Minibinder design against Brevundimonas molybdopterin synthase catalytic subunit

Target sequence: MIRITQDPIDAAELLRGFCQDRLDTGAVVSFTGLTRGRTGDRTVDALTLEAYPGFTERVMEEIEADARARFDIQDALTVHRWGTIAVGEPVIFVAVAAAHRRSAFEAADFLMDHFKTRAPFWKREDGPDGRRWIEPRDQDHADLTRWAEETP

Starting binder sequence: SYMDKLDRLFKILEKMLKKKPDEEARFKFRHIKAFFDYIKDTGHYDVEDVEELRRGFKEFIKSSSDFTDEERDVFRKIIKLLQKWEDELEKNQ

The two are predicted to dock like this:
Amino acid sequence: MIRITQDPIDAAELLRGFCQDRLDTGAVVSFTGLTRGRTGDRTVDALTLEAYPGFTERVMEEIEADARARFDIQDALTVHRWGTIAVGEPVIFVAVAAAHRRSAFEAADFLMDHFKTRAPFWKREDGPDGRRWIEPRDQDHADLTRWAEETP
Amino acid sequence: SYMDKLDRLFKILEKMLKKKPDEEARFKFRHIKAFFDYIKDTGHYDVEDVEELRRGFKEFIKSSSDFTDEERDVFRKIIKLLQKWEDELEKNQ
């Protein structure tokens, strides 16, 4: 399930709800992405993520469907925030349920690699020097290529 | 089709914007084009998607005042096609 929201993310509550009443799940893996704005001598005041929510949700749903087709998982939940997000606040929560831990870890890692590069958000740092647009890093693209080798 | 005409106009505009020093305009256009390309490549869309694309394009135009008359003419053509496409989809719902 994909949810796109401007509301704050409560990762602990999301994880508790995701684990509730599971009778045939052997593993749950979760990831919480936080906003960082600290580099060098300057700090960023906020991270702004702009999106077309309907478009972004559909692309992320396709990424989840790809993960479900590749890995033996029982459920997945992603909550991604957009809008202006204060430094230190959660921007994304991902959880995966599977019978076995390997599938849960691999699917969560796959989801994050693909969300970082394929999910249509545009990101900027807002600070005293104005706005600075953030591009995906070379490492984010390298992380994505390991899945092209048909691993699991 | 509206999709084919829009595809040609988005490609023309992309080339025009690559020549501009305005990095923000190019960056914002890239996201609108990604949305359009997704609709084109998948064929999965409804009237709400076309409305969202049109609104996003209007906001893109407002984000900069440094567009040339030639660029503005392409903008007008794109908006007109999006409105016609939206209207046609509403009739068929």

Every structure and effect described here came from computational prediction, and none was measured.

Trial 1. For K28R with H31F, the model expected binding to rise, and this variant became the incumbent. In the binder's second helix, His31 had rested against the target's Trp122, whereas Phe31 also reached Glu50, Ala51, Tyr52, Pro120 and Phe121, a largely nonpolar pocket. Binder Lys28 had only grazed target Trp122, while Arg28 formed a salt bridge with target Glu50. Either mutation could have supplied the gain.

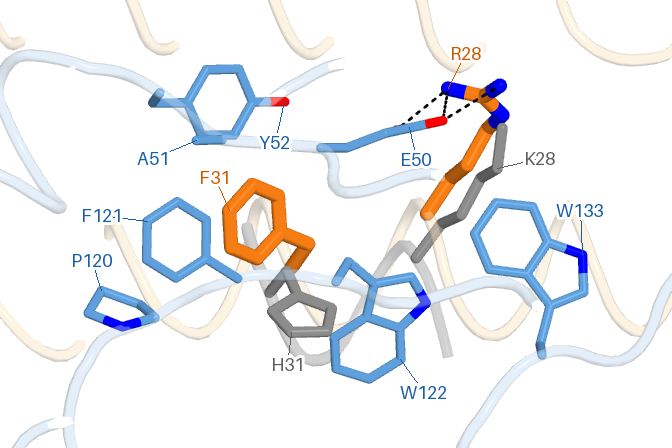
H31F and K28R, with old side chains in gray, new ones in orange, and target residues including Glu50, Tyr52 and Trp122 in blue. Each close-up shows one of several predicted models, with close polar atoms joined by dashes; the text goes by what most predictions agree on, which may be fewer bonds.

Trial 2. The A34G variant was predicted to bind worse and was dropped. Both residues only brushed the target's Phe55, but elsewhere binder Ile32 lost target Tyr52, and binder Tyr38 no longer lay against target Glu62. Glycine's flexibility may have loosened the second helix, which carries all three positions.

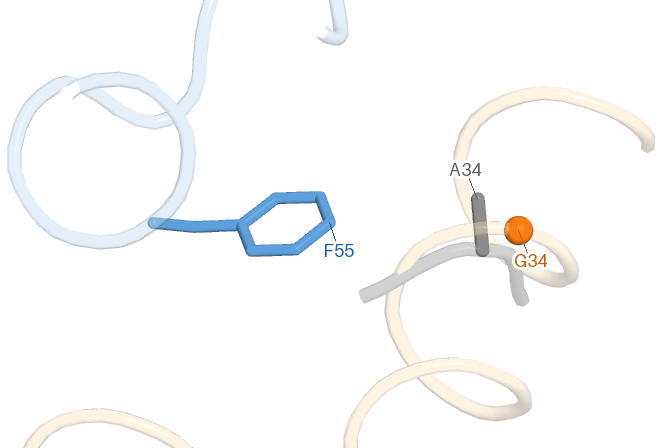
A34G beside target Phe55.

Trial 3. By prediction, E24D with F35V appeared to compromise binding severely, and the binder could not be placed reliably. Its Glu24 had lain against target Trp133, and its Phe35 against target Tyr52 and Phe55. Valine was probably too short to span those rings, though the shortening at 24 may also have mattered.

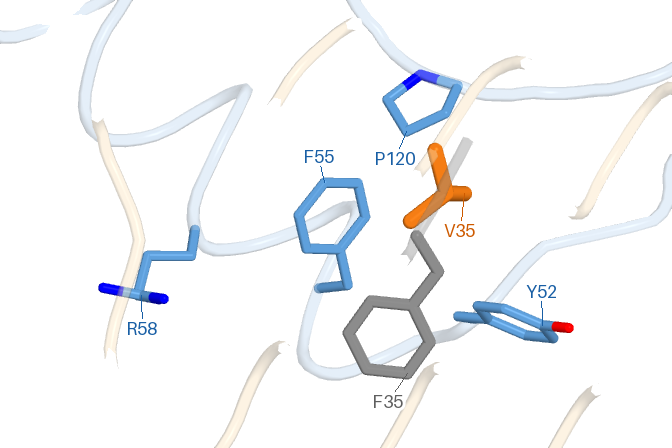
F35V with target Tyr52, Phe55, Arg58 and Pro120.

Trial 4. E24Q with E52T left a weaker predicted binder. Its Gln24 kept the contact with target Trp133 and added hydrogen bonds to that residue, including its backbone. In the third helix, Thr52 still met target Tyr52, although binder Ile32 no longer did. The extra hydrogen bonds did not rescue the pair, and the contacts left the cause unclear.

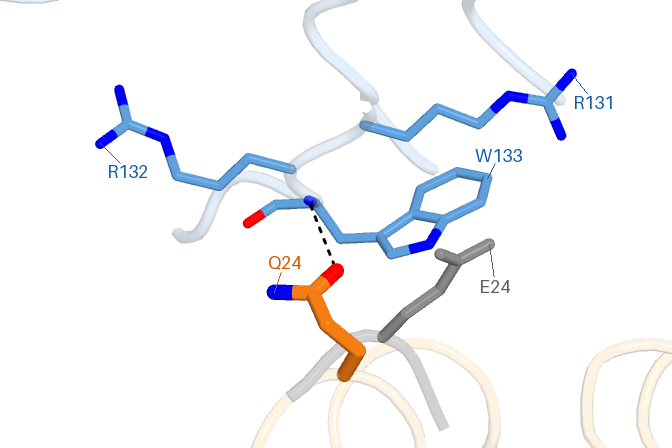
E24Q near target Arg131, Arg132 and Trp133, with the old binder laid onto the new pose.

Trial 5. Introducing E24M and F31Q brought a steep decline in predicted binding, with no dependable bound arrangement. A flexible, polar glutamine plausibly made a poor substitute for binder Phe31 among the target's Tyr52, Pro120 and Trp122. Replacing binder Glu24 beside target Trp133 could have contributed too.

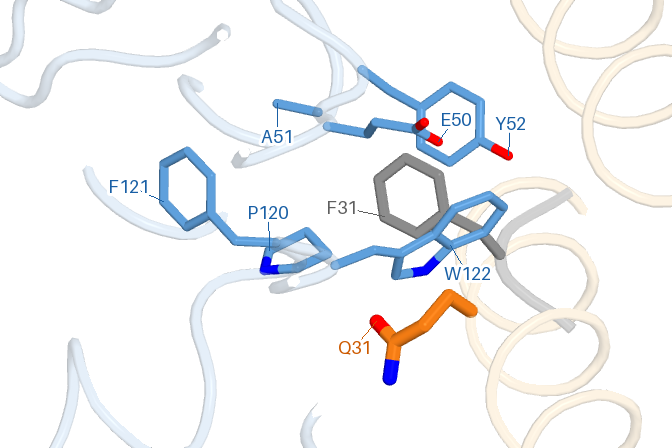
F31Q in the target pocket that includes Tyr52, Pro120 and Trp122.

Trial 6. The predicted consequence of R30Y with F31H was preserved binding, and the incumbent stayed. Binder Tyr30 gave up the salt bridge from Arg30 to target Glu135. Binder His31 lost target Pro120 and Phe121 but kept the rest of the pocket, while binder Ala34 settled against target Phe55. Since histidine could return at no evident cost, Arg28 may have earned part of the gain in trial 1.

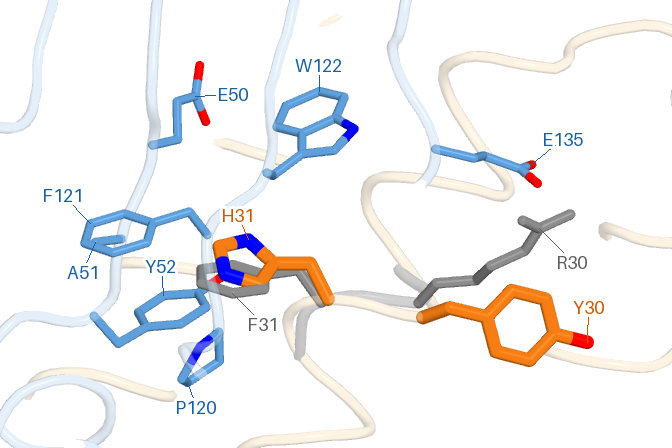
F31H and R30Y with target residues including Tyr52, Trp122 and Glu135.

Trial 7. For F27V, I32M and E52V together, the model expected binding to fall. Binder Val27 kept target Trp122 and Trp133 but lost the contact Phe27 had made with Glu135. Binder Met32 and Val52 both still touched target Tyr52. Less cover for the tryptophans, or two valines in helices, where they are disfavored, might explain the decline.

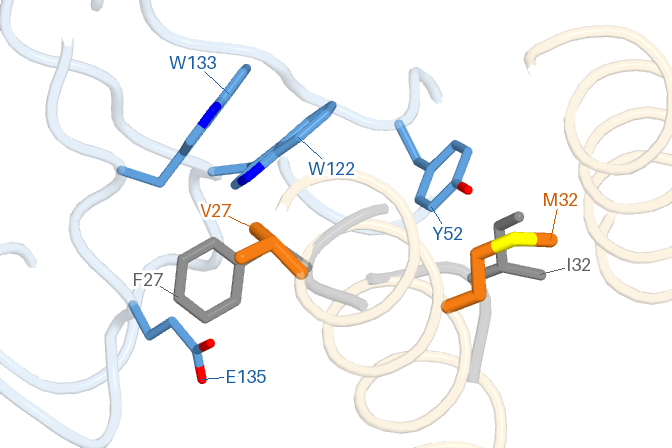
F27V and I32M with target Tyr52, Trp122, Trp133 and Glu135.

Trial 8. The R30A variant showed neither gain nor loss in predicted binding and was not kept. The binder's salt bridge to target Glu135 disappeared, as did the contact between its Ile32 and target Tyr52. Together with trial 6, this suggested that the bridge was dispensable.

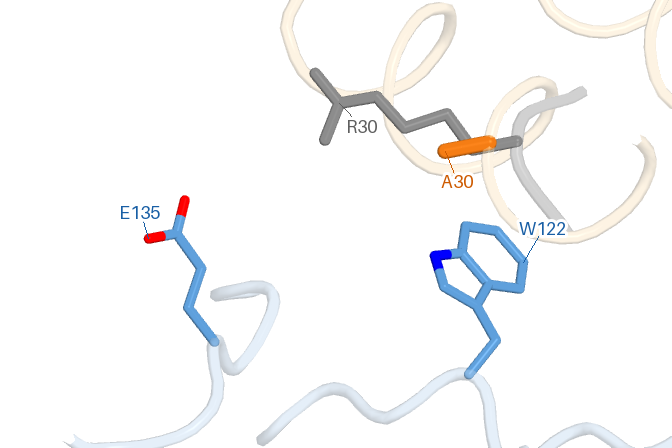
R30A near target Trp122 and Glu135.

Trial 9. In the prediction, I32A appeared neutral, leaving the incumbent in place. Binder Ala32 scarcely reached target Tyr52, against which isoleucine had rested. Meanwhile binder Tyr38 met target Arg58, and binder Glu52 hydrogen-bonded to the backbone of target Gly54 and Phe55, perhaps offsetting the loss.

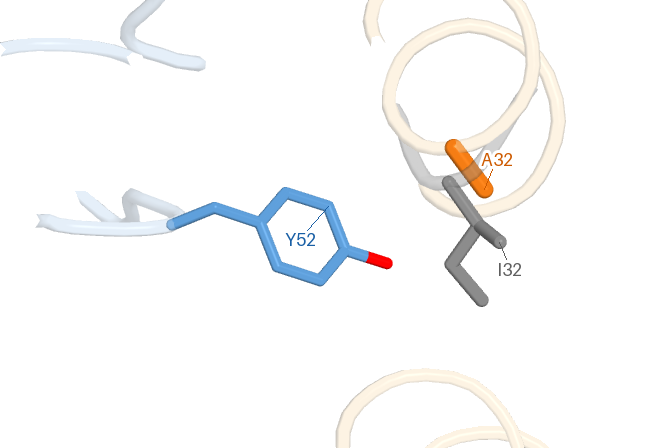
I32A beside target Tyr52.

Trial 10. F31G with E52D left a much weaker predicted binder, whose position on the target was uncertain. Glycine removed the binder's pocket-filling side chain and probably destabilized its helix, while aspartate shortened the side chain facing target Tyr52. Their separate costs could not be determined.

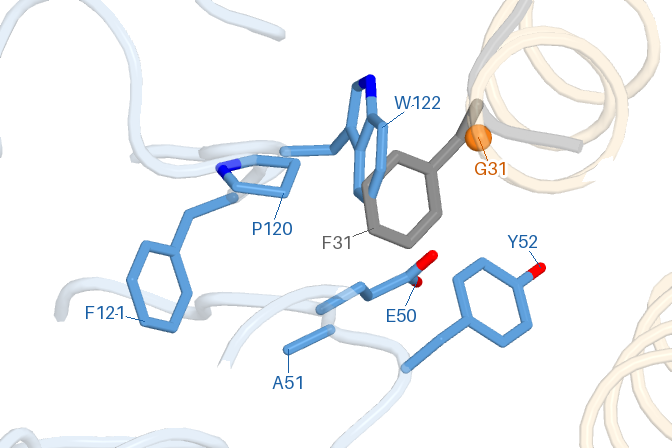
F31G with the target pocket around Tyr52, Phe121 and Trp122.

Trial 11. Introducing F31L alone improved predicted binding and gave a new incumbent. Binder Leu31 retained target Glu50, Ala51, Tyr52, Pro120 and Trp122, giving up Phe121, while binder Ala34 came against target Phe55. Leucine may have filled the pocket with less crowding than phenylalanine, letting the helix sit closer.

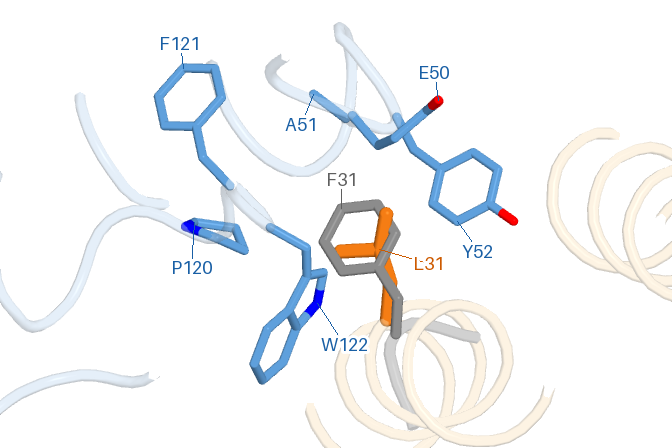
F31L among target Glu50, Ala51, Tyr52, Pro120, Phe121 and Trp122.

Trial 12. The modelled consequence of L17M, F27H and L31F was weakened binding. Position 17, in the binder's first helix, made no lasting target contact before or after. Binder His27 kept target Trp133, lost Trp122 and hydrogen-bonded to Glu135, while binder Phe31 traded target Glu50 for Phe121. Undoing the previous trial's gain was a plausible cause, though it was not isolated here.

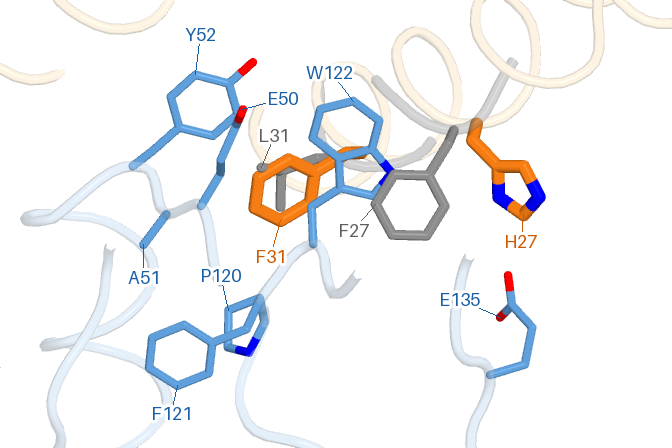
L31F and F27H with target residues including Phe121, Trp122 and Glu135.

Trial 13. For Y38W with D49L, the model expected binding to rise, and both were carried forward. Binder Trp38 gave up tyrosine's hydrogen bond to target Glu62 but lay across Phe55, Arg58, Val59 and Glu62 on a target helix. Binder Leu49 replaced a salt bridge to target Arg58 with nonpolar contact, and binder Asp46 took over the charge pairing. Binder Glu52 hydrogen-bonded to the backbone of target Gly54, and binder Arg28 moved away from the like charge of target Arg124. Broader cover of the target helix probably outweighed contacts lost by binder Leu31 and Ala34.

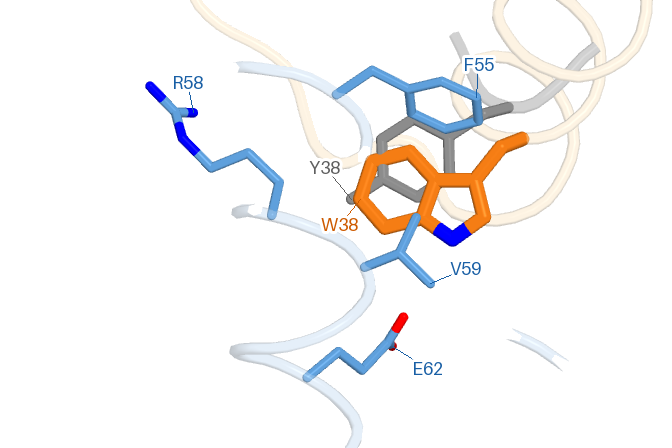
Y38W against target Phe55, Arg58, Val59 and Glu62.

Trial 14. The variant with F27H, I32L and A34E was predicted to bind better and became the incumbent. Binder His27 held both target Trp122 and Trp133 this time, though it lost Glu135. Binder Leu32 stayed on target Tyr52, and binder Glu34 only skimmed target Phe55 and Pro120. Binder Leu31 regained target Ala51 and Phe121, suggesting a better-seated helix, but no single mutation could be credited.

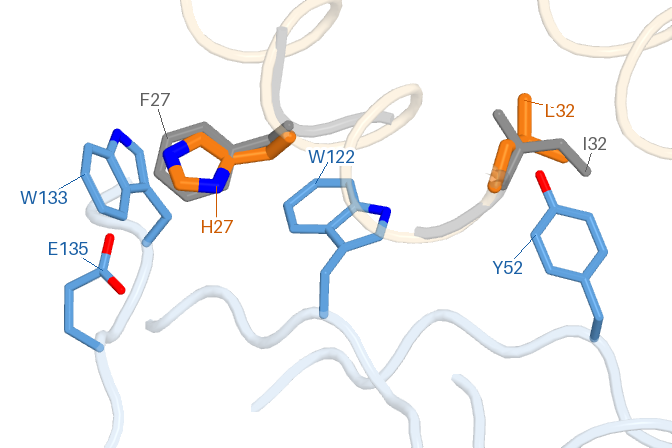
F27H and I32L with target Tyr52, Trp122, Trp133 and Glu135.

Trial 15. As modelled, E24K, E52Q and G56H appeared to compromise binding badly. The binder shifted, its Lys24 leaving target Trp122 for Arg137 and a salt bridge with Asp138. Binder Gln52 lost glutamate's hydrogen bonds to the backbone of target Gly54 and Phe55. Binder His56 hydrogen-bonded to target Tyr52 and met Trp122, where glycine had left room. These new contacts seemed to come at the expense of the old fit, since binder Arg28 lost target Trp122 and binder Leu31 lost target Ala51 and Phe121.

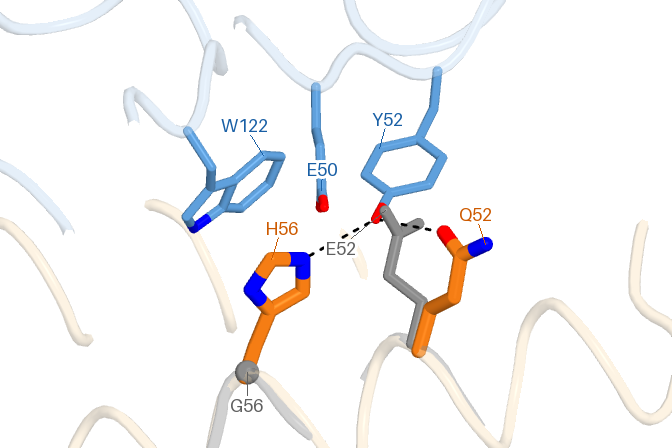
E52Q and G56H near target Glu50, Tyr52 and Trp122, with the old binder laid onto the new pose.

Trial 16. L31F, E34L and D69K left an equally good predicted binder, so the incumbent stayed. Binder Phe31 touched the same target residues as leucine, Leu34 remained marginal, and position 69 in the fourth helix had no stable target contact. Binder Leu49 gained target Phe55. Leucine's earlier advantage at 31 may have depended on context or been masked by the other mutations.

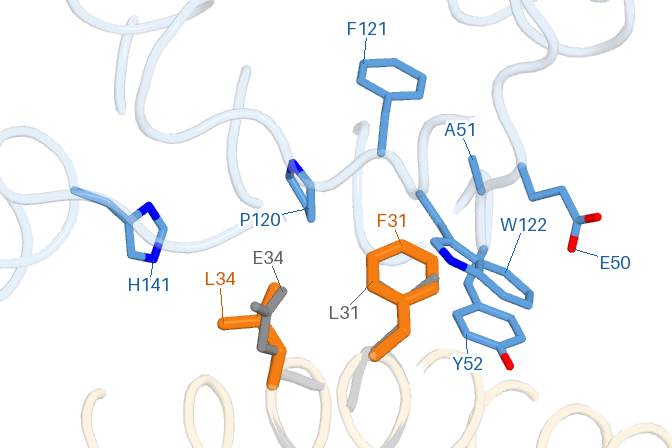
L31F and E34L with target residues including Tyr52, Pro120 and Trp122, the old binder laid onto the new pose.

Trial 17. Introducing E52P caused a large decline in predicted binding. Binder Glu52 had rested against target Tyr52 and Gly54 and hydrogen-bonded to the backbone of Gly54 and Phe55. Proline kept none of this and probably also distorted the binder's third helix. A salt bridge gained between binder Glu24 and target Arg131 did not compensate.

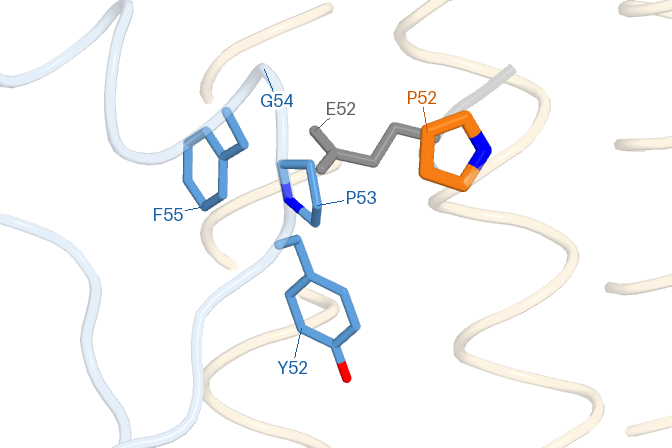
E52P beside target Tyr52, Pro53, Gly54 and Phe55.

Trial 18. The predicted consequence of E23L was preserved binding, and the mutation was not kept. Binder Leu23 lay against target Trp133 as glutamate had, suggesting that this contact did not depend on charge.

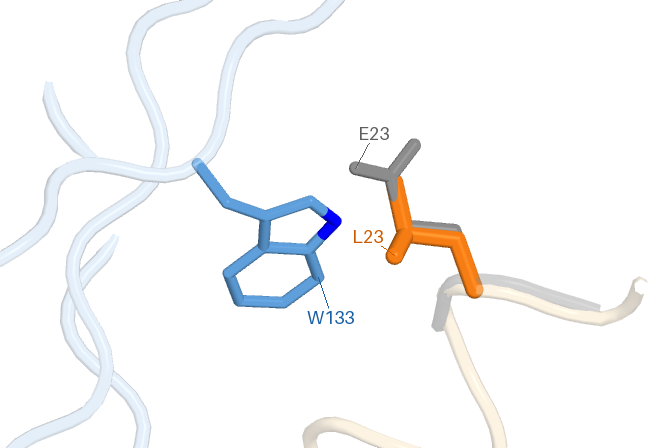
E23L beside target Trp133.

The best design came from trial 14 and carried F27H, K28R, H31L, I32L, A34E, Y38W and D49L. It had a confidently modelled interface and was predicted to bind far better than the starting binder.

Final binder sequence: SYMDKLDRLFKILEKMLKKKPDEEARHRFRLLKEFFDWIKDTGHYDVELVEELRRGFKEFIKSSSDFTDEERDVFRKIIKLLQKWEDELEKNQ

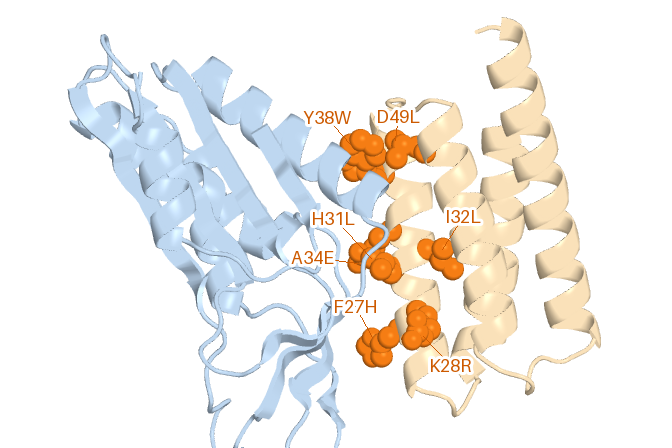
The final complex, with the target in pale blue, the binder in pale orange, and side chains that differ from the start as orange spheres.

The predictions favored a binder helix laid across the target's aromatic residues. Binder position 31 did best with leucine, or in one setting equally well with phenylalanine, in the pocket formed by target Ala51, Tyr52, Pro120, Phe121 and Trp122. Histidine was tolerated there, while variants with glycine or glutamine fared very poorly. Binder Phe35 spanned target Tyr52 and Phe55, a ring at binder position 27 covered target Trp122 and Trp133, and binder Arg28 ended up against target Trp122. On the target helix, the favored combination was binder Trp38 and Leu49 around Arg58, with binder Asp46 pairing with that arginine and binder His44 hydrogen-bonding to target Glu62.

The predictions also favored keeping binder Glu52, whose carboxylate suited the backbone near the start of the target helix. Every variant that replaced it or binder Glu24 did worse, although only E52P was tested alone. Binder positions 23, 30 and 32 were more forgiving, and 34 accepted alanine, glutamate or leucine. The mutations to avoid were glycine or proline at helical interface positions and, less certainly, a small side chain at 35 or a bulky one at 56.